# Nanobody design against a Mesorhizobium CcdB family protein

The target is a CcdB family protein from an unclassified Mesorhizobium.

Target sequence: MARFDVYQGDGPNLLLLDIQHDTFDYLDTRLVVPLMPVKGSPPAVQRLYPVFEIGGRRMLMATPLMSAVSARQLKKPISSLSGHRDEIISAIDFLQQGH

Starting nanobody, numbered sequentially along the chain: EVQLVESGGGLVQAGDSLRLSCTASGRTLSTHTMAWFRQAPGKEREFVSVILWGFDFEDYADSVRGRFSISADSAKNTVYLQMNSLKPEDTAVYYCAVGKNFVAAYLGGPGSNAHWGQGTQVTVSS

Folding the sequences together gives this model.
Amino acid sequence: MARFDVYQGDGPNLLLLDIQHDTFDYLDTRLVVPLMPVKGSPPAVQRLYPVFEIGGRRMLMATPLMSAVSARQLKKPISSLSGHRDEIISAIDFLQQGH
Amino acid sequence: EVQLVESGGGLVQAGDSLRLSCTASGRTLSTHTMAWFRQAPGKEREFVSVILWGFDFEDYADSVRGRFSISADSAKNTVYLQMNSLKPEDTAVYYCAVGKNFVAAYLGGPGSNAHWGQGTQVTVSS
Repeated sequence: MARFDVYQGDGPNLLLLDIQHDTFDYLDTRLVVPLMPVKGSPPAVQRLYPVFEIGGRRMLMATPLMSAVSARQLKKPISSLSGHRDEIISAIDFLQQGH
Repeated sequence: EVQLVESGGGLVQAGDSLRLSCTASGRTLSTHTMAWFRQAPGKEREFVSVILWGFDFEDYADSVRGRFSISADSAKNTVYLQMNSLKPEDTAVYYCAVGKNFVAAYLGGPGSNAHWGQGTQVTVSS
């Protein structure tokens, strides 16, 4: 598992984005953010809720809903958003720092 | 503390519809994730549907997509599951749950969700 790997969640439309730094791979938990399908217009605060294309679908990163999950629940990754590192980090920083 | 009460279960025939309700008491659920699970005899509890209270988001298990719909009435602190085109394989005890967080609302294991209802039986005869 690596930071910015994308996993299939328990719901068919739920994907999980791994945002935990690789230094902490030894922990029993991973910090993840839900990725959910875009319905209609994206939220007004687009920096907080970036949208990525994954498997031909537009998926919204629900940054405020980040959660810890058991590392054992994360199976083989289906994709990676490492190419979007700066946008992902910007969303997390915006949530945490307010700027 | 949140208490959840399900209602609306019963015995119906294949092809019929039912509407389940889950009413929460104690705290306002405007920022919580509410989910429906079901458990058939001898099977593990399985995810049915989730609604993210306060966001325009809901999701469904593939086995019910297109037949079931989840909705909420924040004024009544109630979540609904409309079940259409019922099949015998939908027979189960249906539980509502409040997620500890959004991801947890999809999970059915012990302690995955903060609160569970007592369940309501749905039986679909052929």

All structures and binding effects described here are computed predictions, not experimental results.

Variant 1. Mutating alanine 105 to valine in the binder's CDR3 loop is predicted to be beneficial, and the variant becomes the incumbent, the design on which further mutations are made. The starting nanobody cannot be placed reliably on the target, whereas this one can. Val105 has no stable target contact, so any effect is probably indirect, perhaps through a branched side chain restricting the loop.

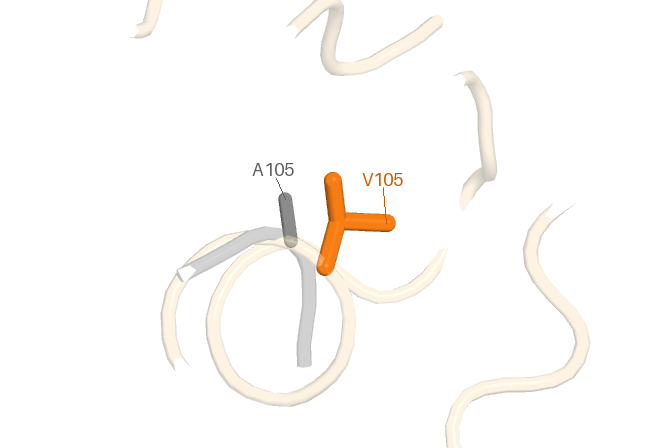
Alanine 105 to valine, with the old side chain gray and the new one orange; target residues, blue in close-ups, are too distant to appear here. In every panel, a dashed line is a polar contact in that particular model; some don't hold up in repeat predictions, and the text doesn't count them.

Variant 2. With phenylalanine 102 to leucine in CDR3, the nanobody is predicted to bind worse. Phe102 rests on a hydrophobic patch formed by target Leu14, Pro34, Met36 and Leu65, and with leucine no dependable binding mode emerges. Leucine is also nonpolar, which suggests that the patch needs the breadth of the ring. Phe102 stays.

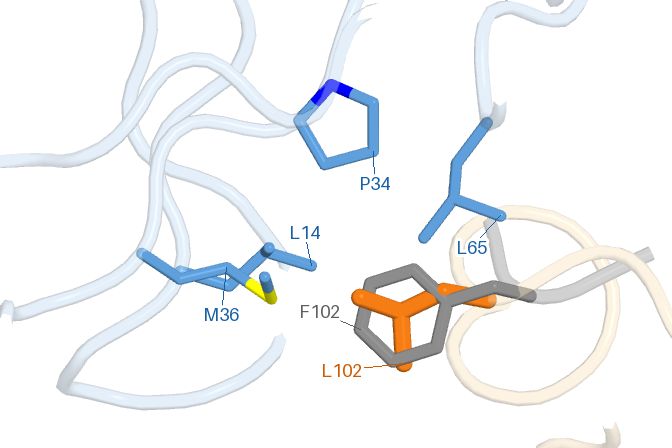
Phenylalanine 102 to leucine, with target Leu14, Pro34, Met36 and Leu65.

Variant 3. Phenylalanine 57 to serine, in CDR2, is predicted to be strongly deleterious and is discarded. The incumbent's ring lies against target Met36 and Pro37, while the serine variant has no well-defined placement. A small polar side chain probably leaves this nonpolar surface uncovered.

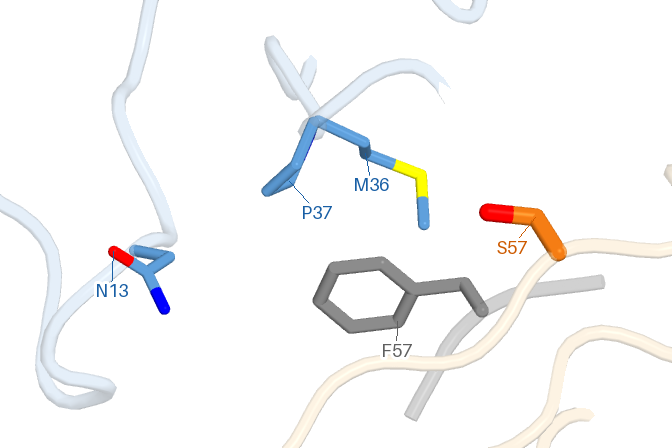
Phenylalanine 57 to serine, beside target Asn13, Met36 and Pro37.

Variant 4. Changing asparagine 101 to aspartate in CDR3 is predicted to be neutral. Either residue hydrogen bonds to target Ser67, as befits similarly shaped side chains that can both accept a bond. Binder Asp59 loses a hydrogen bond to target Asn13 at no evident cost. The incumbent is unchanged.

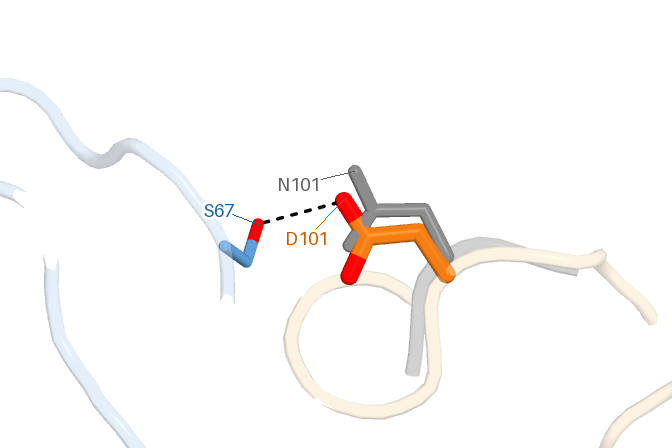
Asparagine 101 to aspartate, with target Ser67.

Variant 5. Aspartate 56 to lysine and phenylalanine 57 to methionine in CDR2, together with leucine 107 to tyrosine in CDR3, are predicted to be strongly deleterious. In the incumbent, Asp56 grazes target Lys39, Phe57 covers target Met36 and Pro37, and Leu107 meets target Asp10. The variant cannot be positioned with confidence and is dropped. Repulsion between lysines, loss of the ring at 57 and crowding at 107 are all plausible, but their effects cannot be separated.

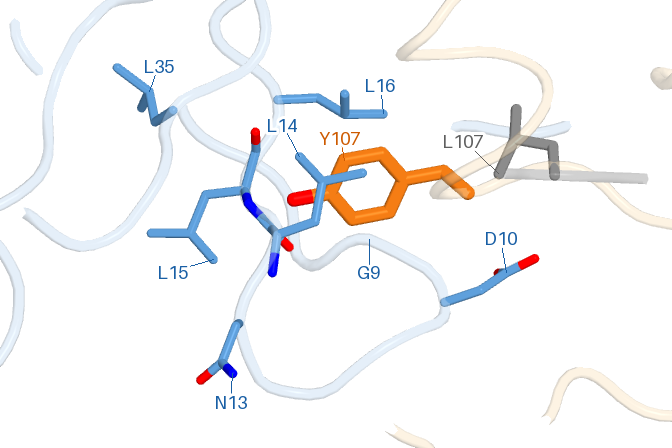
Leucine 107 to tyrosine, overlaid on the earlier design's pose, with target residues including Gly9, Asp10, Leu14 and Leu16.

Variant 6. A design combining aspartate 59 to serine in CDR2 with tyrosine 106 to phenylalanine in CDR3 is predicted to bind worse. Asp59 hydrogen bonds to the backbone and side chain of target Asn13. Tyr106 lies along target Asp10, Gly11 and Leu14 and bonds to the Gly11 backbone. The variant's placement is uncertain, possibly because both mutations remove polar groups that hold this target loop. Either could be responsible, and neither is kept.

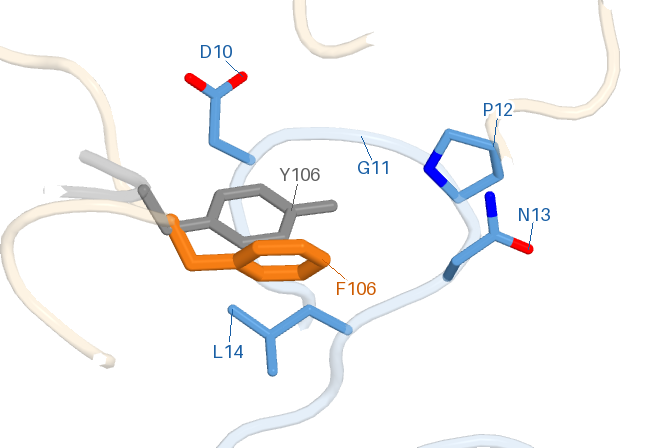
Tyrosine 106 to phenylalanine, with the target stretch from Asp10 to Leu14.

Variant 7. Phenylalanine 55 to tyrosine in CDR2, plus glycine 109 to threonine and alanine 114 to threonine in CDR3, gives a design predicted to bind better. Tyr55 keeps the old ring's contacts with target Met36, Tyr49, Ala62 and Leu65. Thr109 newly brushes target Gln73, and position 114 still has no lasting contact. Elsewhere, binder Phe57 reaches target Leu14, the binder's Glu58 backbone bonds to target Asn13, and binder Asp59 meets target Pro12. CDR2 appears to seat more closely, although no single mutation can be credited. All three are carried forward.

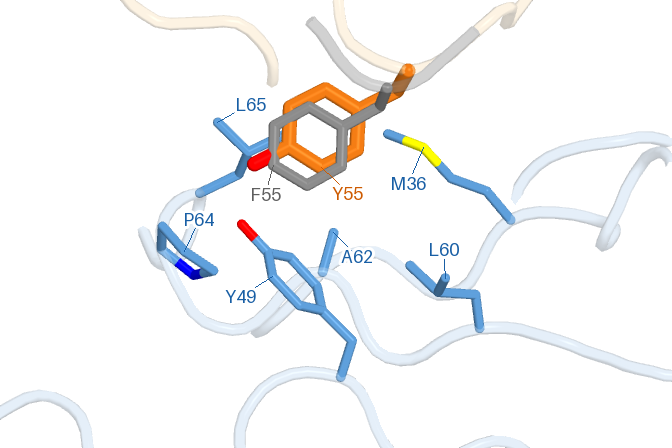
Phenylalanine 55 to tyrosine, among target residues including Met36, Tyr49, Ala62 and Leu65.

Variant 8. Alanine 104 to leucine, in CDR3, is predicted to be beneficial and joins the incumbent. Alanine has no persistent target contact, while the longer leucine just reaches target Ser67 and Ala68. Binder Tyr55 also gains a hydrogen bond to target Tyr49. Since the leucine's own contact is light, the gain may partly reflect an adjustment across the interface.

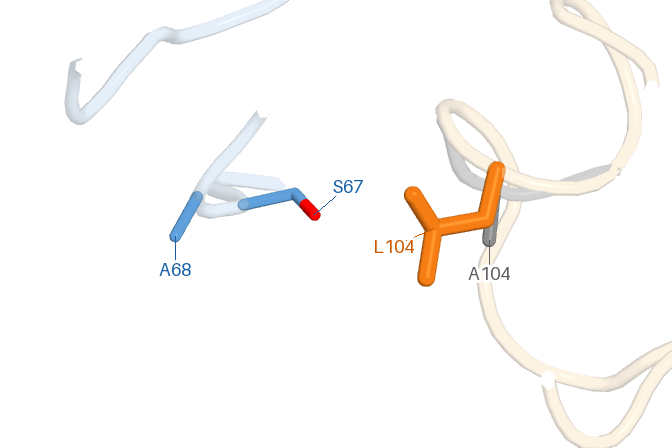
Alanine 104 to leucine, with target Ser67 and Ala68.

Variant 9. The mutation of leucine 104 to threonine is predicted to be deleterious. Threonine still skims target Ser67 but no longer reaches Ala68. A shorter, more polar side chain seems less suited to this edge of the site, consistent with leucine's advantage over alanine. Leu104 remains.

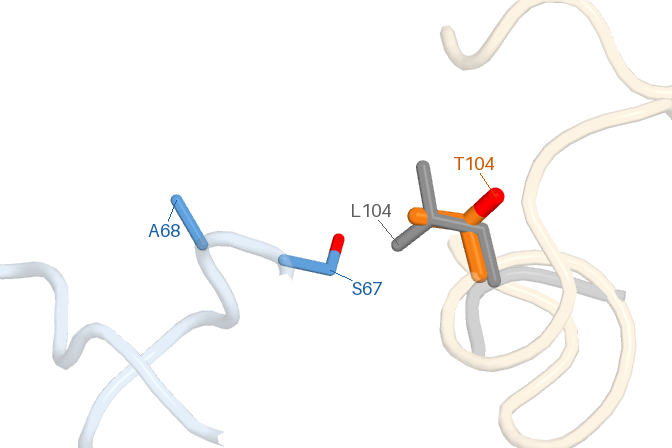
Leucine 104 to threonine, beside target Ser67 and Ala68.

Variant 10. With tryptophan 53 to leucine in CDR2, the design is predicted to bind better and becomes the incumbent. Neither side chain engages the target consistently, so the contacts do not explain the improvement.

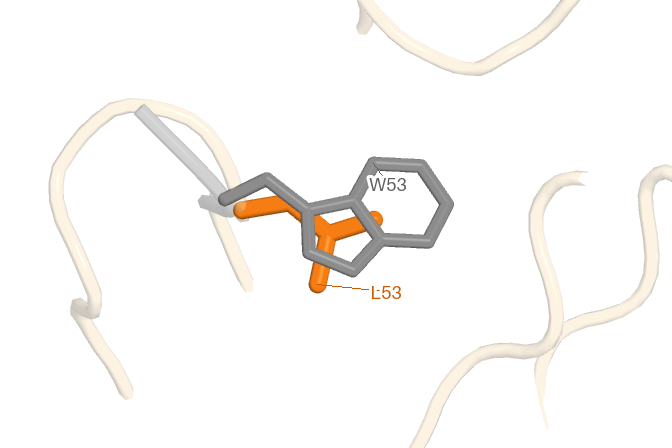
Tryptophan 53 to leucine, with no target residue near enough to draw.

Variant 11. Phenylalanine 57 to valine is predicted to be strongly deleterious. The ring now spans target Asn13, Leu14, Met36 and Pro37, of which valine retains only Met36. The bond from the binder's Glu58 backbone to target Asn13 disappears, and binder Asp59 leaves target Gly11 while gaining a bond to Asn13. Taken with the serine result, this suggests that position 57 needs size as well as hydrophobicity. The incumbent stands.

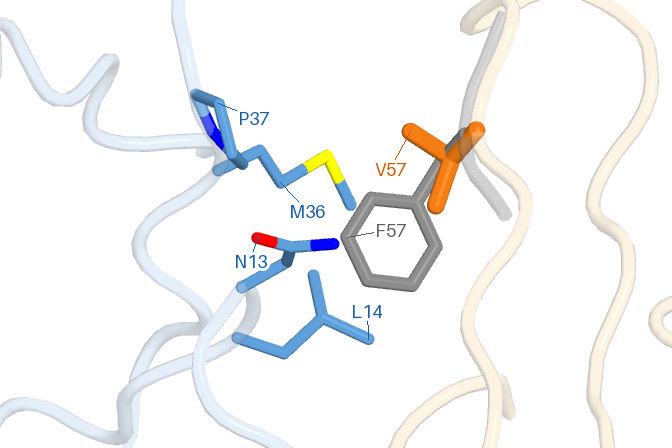
Phenylalanine 57 to valine, with target Asn13, Leu14, Met36 and Pro37.

Variant 12. Together, leucine 52 to phenylalanine and glutamate 58 to threonine, both in CDR2, are predicted to be beneficial. Leu52 only grazes target Met36 and Leu65, whereas Phe52 sits firmly against Leu65. Position 58 keeps its backbone hydrogen bond to target Asn13. Fuller hydrophobic packing is a reasonable explanation, but removing the glutamate's charge may also matter. Both mutations enter the incumbent.

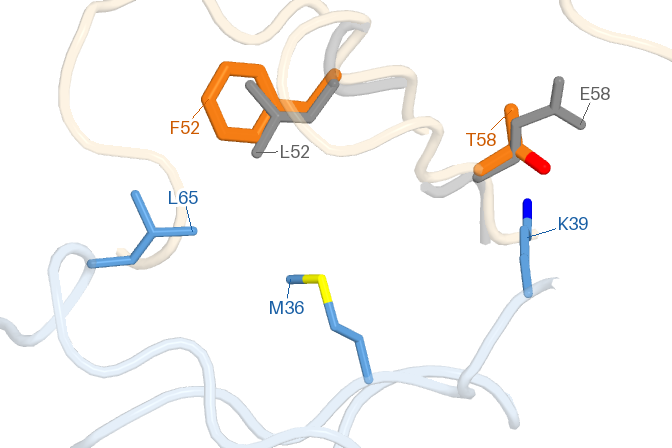
Leucine 52 to phenylalanine and glutamate 58 to threonine, with target Met36, Lys39 and Leu65.

Variant 13. Changing leucine 107 to tryptophan yields a design predicted to bind much worse. By now Leu107 rests on target Val69 and Gln73, and tryptophan lies against target Asp10 instead. Binder framework residue Phe47 loses its own contact with Asp10, and the hydrogen bonds from binder Tyr55 to target Tyr49 and from the binder's Asp56 backbone to target Lys39 vanish. New contacts at binder Phe52 and Asp59 do not compensate. The indole is probably too bulky for the leucine's place, and it is not kept.

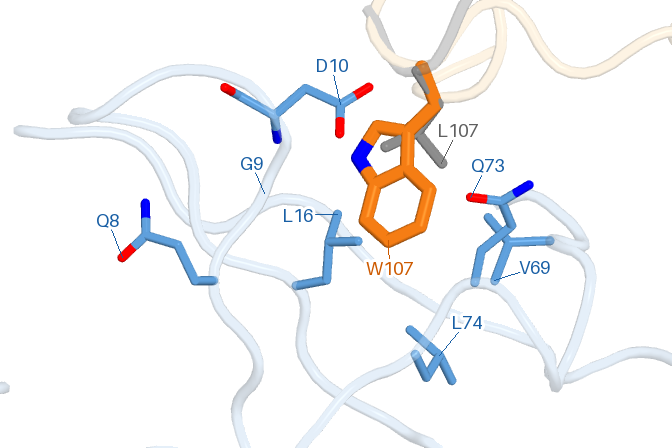
Leucine 107 to tryptophan, with target residues including Asp10, Leu16, Val69 and Gln73.

Variant 14. Asparagine 101 to aspartate, repeated on the current incumbent, is again predicted to be neutral. The hydrogen bond to target Ser67 persists, and a negative charge seems to add nothing here. Asn101 is retained.

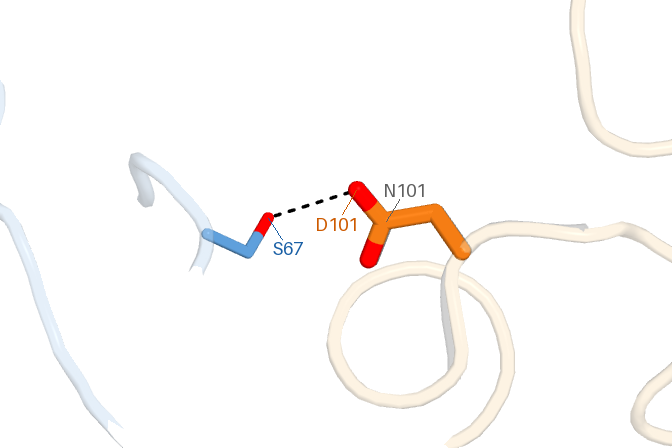
Asparagine 101 to aspartate, next to target Ser67.

Variant 15. Mutating aspartate 59 to glycine is predicted to be strongly deleterious. Asp59 nestles against target Gly11, Pro12 and Asn13 and hydrogen bonds to the backbone of Asn13 and Leu14. With glycine, no reliable complex is predicted. A carboxylate is well suited to accepting bonds from backbone amides, so its removal probably releases an anchor, and glycine may also loosen CDR2. Asp59 stays.

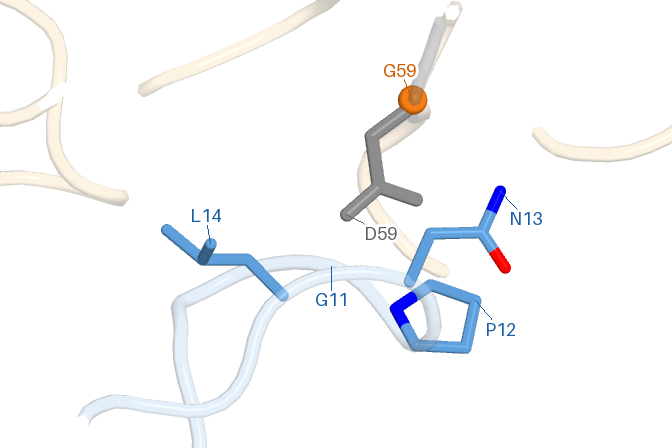
Aspartate 59 to glycine, overlaid on the earlier design's pose, with target Gly11, Pro12, Asn13 and Leu14.

Variant 16. When asparagine 101 to aspartate is paired with phenylalanine 102 to leucine, the nanobody is predicted to bind much worse. The incumbent uses these positions to bond to target Ser67 and cover target Leu14, Pro34, Met36 and Leu65, but the variant finds no convincing orientation. Because the aspartate alone is neutral on this incumbent, loss of the ring is the likely cause, in agreement with variant 2. Neither mutation is adopted.

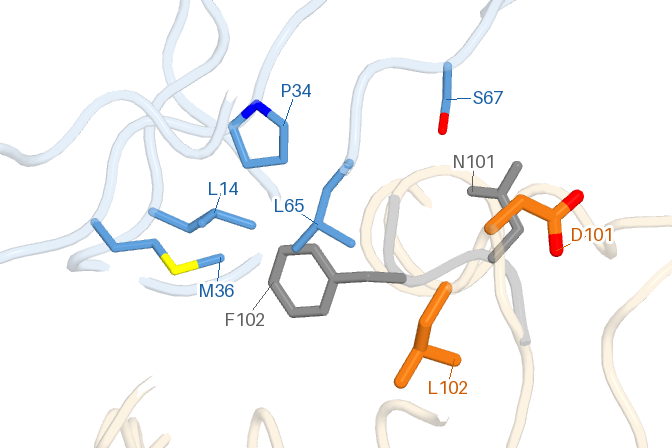
Asparagine 101 to aspartate and phenylalanine 102 to leucine, with target Leu14, Pro34, Met36, Leu65 and Ser67.

Variant 17. Threonine 58 to valine is predicted to be neutral, so Thr58 remains. The hydrogen bond to target Asn13 survives, and since it comes from the binder's backbone, the threonine hydroxyl appears dispensable. Binder Asp59 loses contact with target Pro12, and binder Tyr106 loses a bond to the target's Asp10 backbone, with little apparent effect.

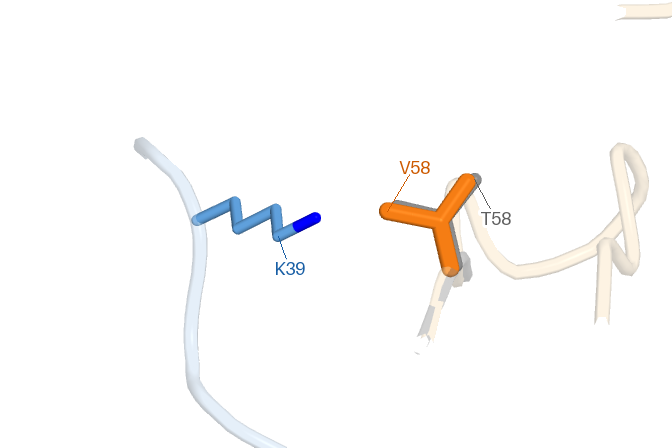
Threonine 58 to valine, with target Lys39.

Variant 18. With phenylalanine 52 to valine, the design is predicted to bind much worse. Valine contacts target Met36 in place of Leu65, and the nanobody shifts on the target. Binder Thr58 loses its bond to target Asn13, while binder Asp59 and Phe102 lose, respectively, a hydrogen bond to and packing against target Leu14. Contacts gained by binder Phe47, Asp59 and Tyr106 do not offset this. A larger side chain at 52 may keep both loops in register, and Phe52 is kept.

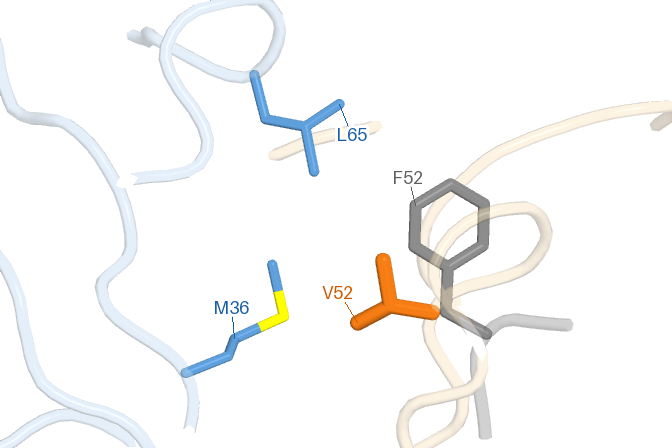
Phenylalanine 52 to valine, with target Met36 and Leu65.

Variant 19. Leucine 104 to phenylalanine is predicted to be strongly deleterious and is discarded. Leucine lightly contacts target Ser67, Ala68 and Val69, and the ring reaches only Ser67 and Ala68. Nearby, binder Val103 parts from target Leu16 and binder Leu107 from target Gln73, while binder Asp59 loses target Pro12. The rigid ring may displace its neighbors without adding useful packing of its own.

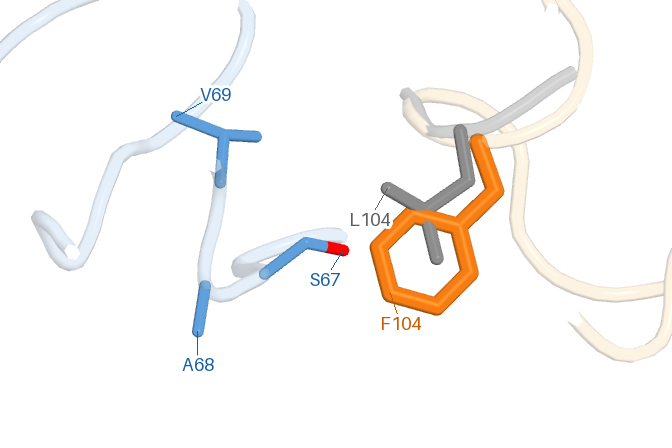
Leucine 104 to phenylalanine, with target Ser67, Ala68 and Val69.

The best design overall is variant 12, which has a confidently modelled interface and is predicted to bind far better than the starting nanobody. It differs from the start by Phe52, Leu53, Tyr55 and Thr58 in CDR2, and by Leu104, Val105, Thr109 and Thr114 in CDR3.

Final sequence: EVQLVESGGGLVQAGDSLRLSCTASGRTLSTHTMAWFRQAPGKEREFVSVIFLGYDFTDYADSVRGRFSISADSAKNTVYLQMNSLKPEDTAVYYCAVGKNFVLVYLGTPGSNTHWGQGTQVTVSS

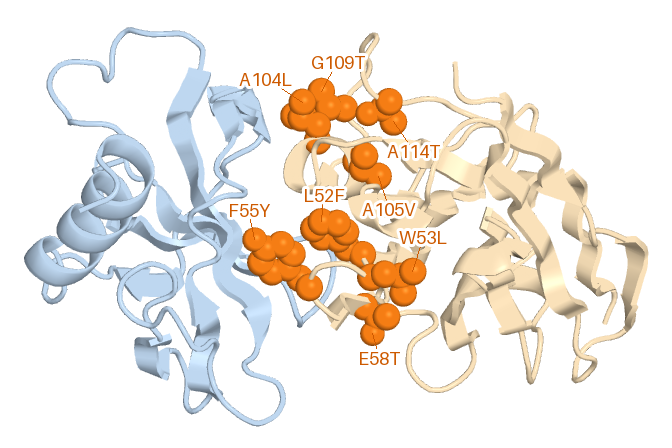
The final complex, with the target pale blue, the binder pale orange and side chains that differ from the start as orange spheres.

Against this target, the predictions favor aromatic coverage of the hydrophobic surface around target Leu14, Pro34, Met36 and Leu65. Binder Phe52, Phe57 and Phe102 supply it, and every smaller replacement for these rings is predicted to bind worse. Binder Tyr55 extends the coverage and hydrogen bonds to target Tyr49.

They also favor polar groups that hold the backbone of the target from Asp10 to Leu14. Aspartate at binder position 59 has the clearest support, while Tyr106 makes similar bonds but is never tested alone. Position 58 bonds through its backbone and accepts threonine or valine, and position 101 reaches target Ser67 with either asparagine or aspartate.

Toward target Ser67, Val69 and Gln73, the modelled interface uses the binder's aliphatic Val103, Leu104 and Leu107, and leucine is the favored residue among those tried at 104 and 107. Binder Leu53 and Val105 are favored too, despite making no stable contact. The changes to avoid, by these predictions, are shrinking the central rings, removing the carboxylate at 59, shortening the side chain at 104, and placing bulky aromatics at 104 or 107.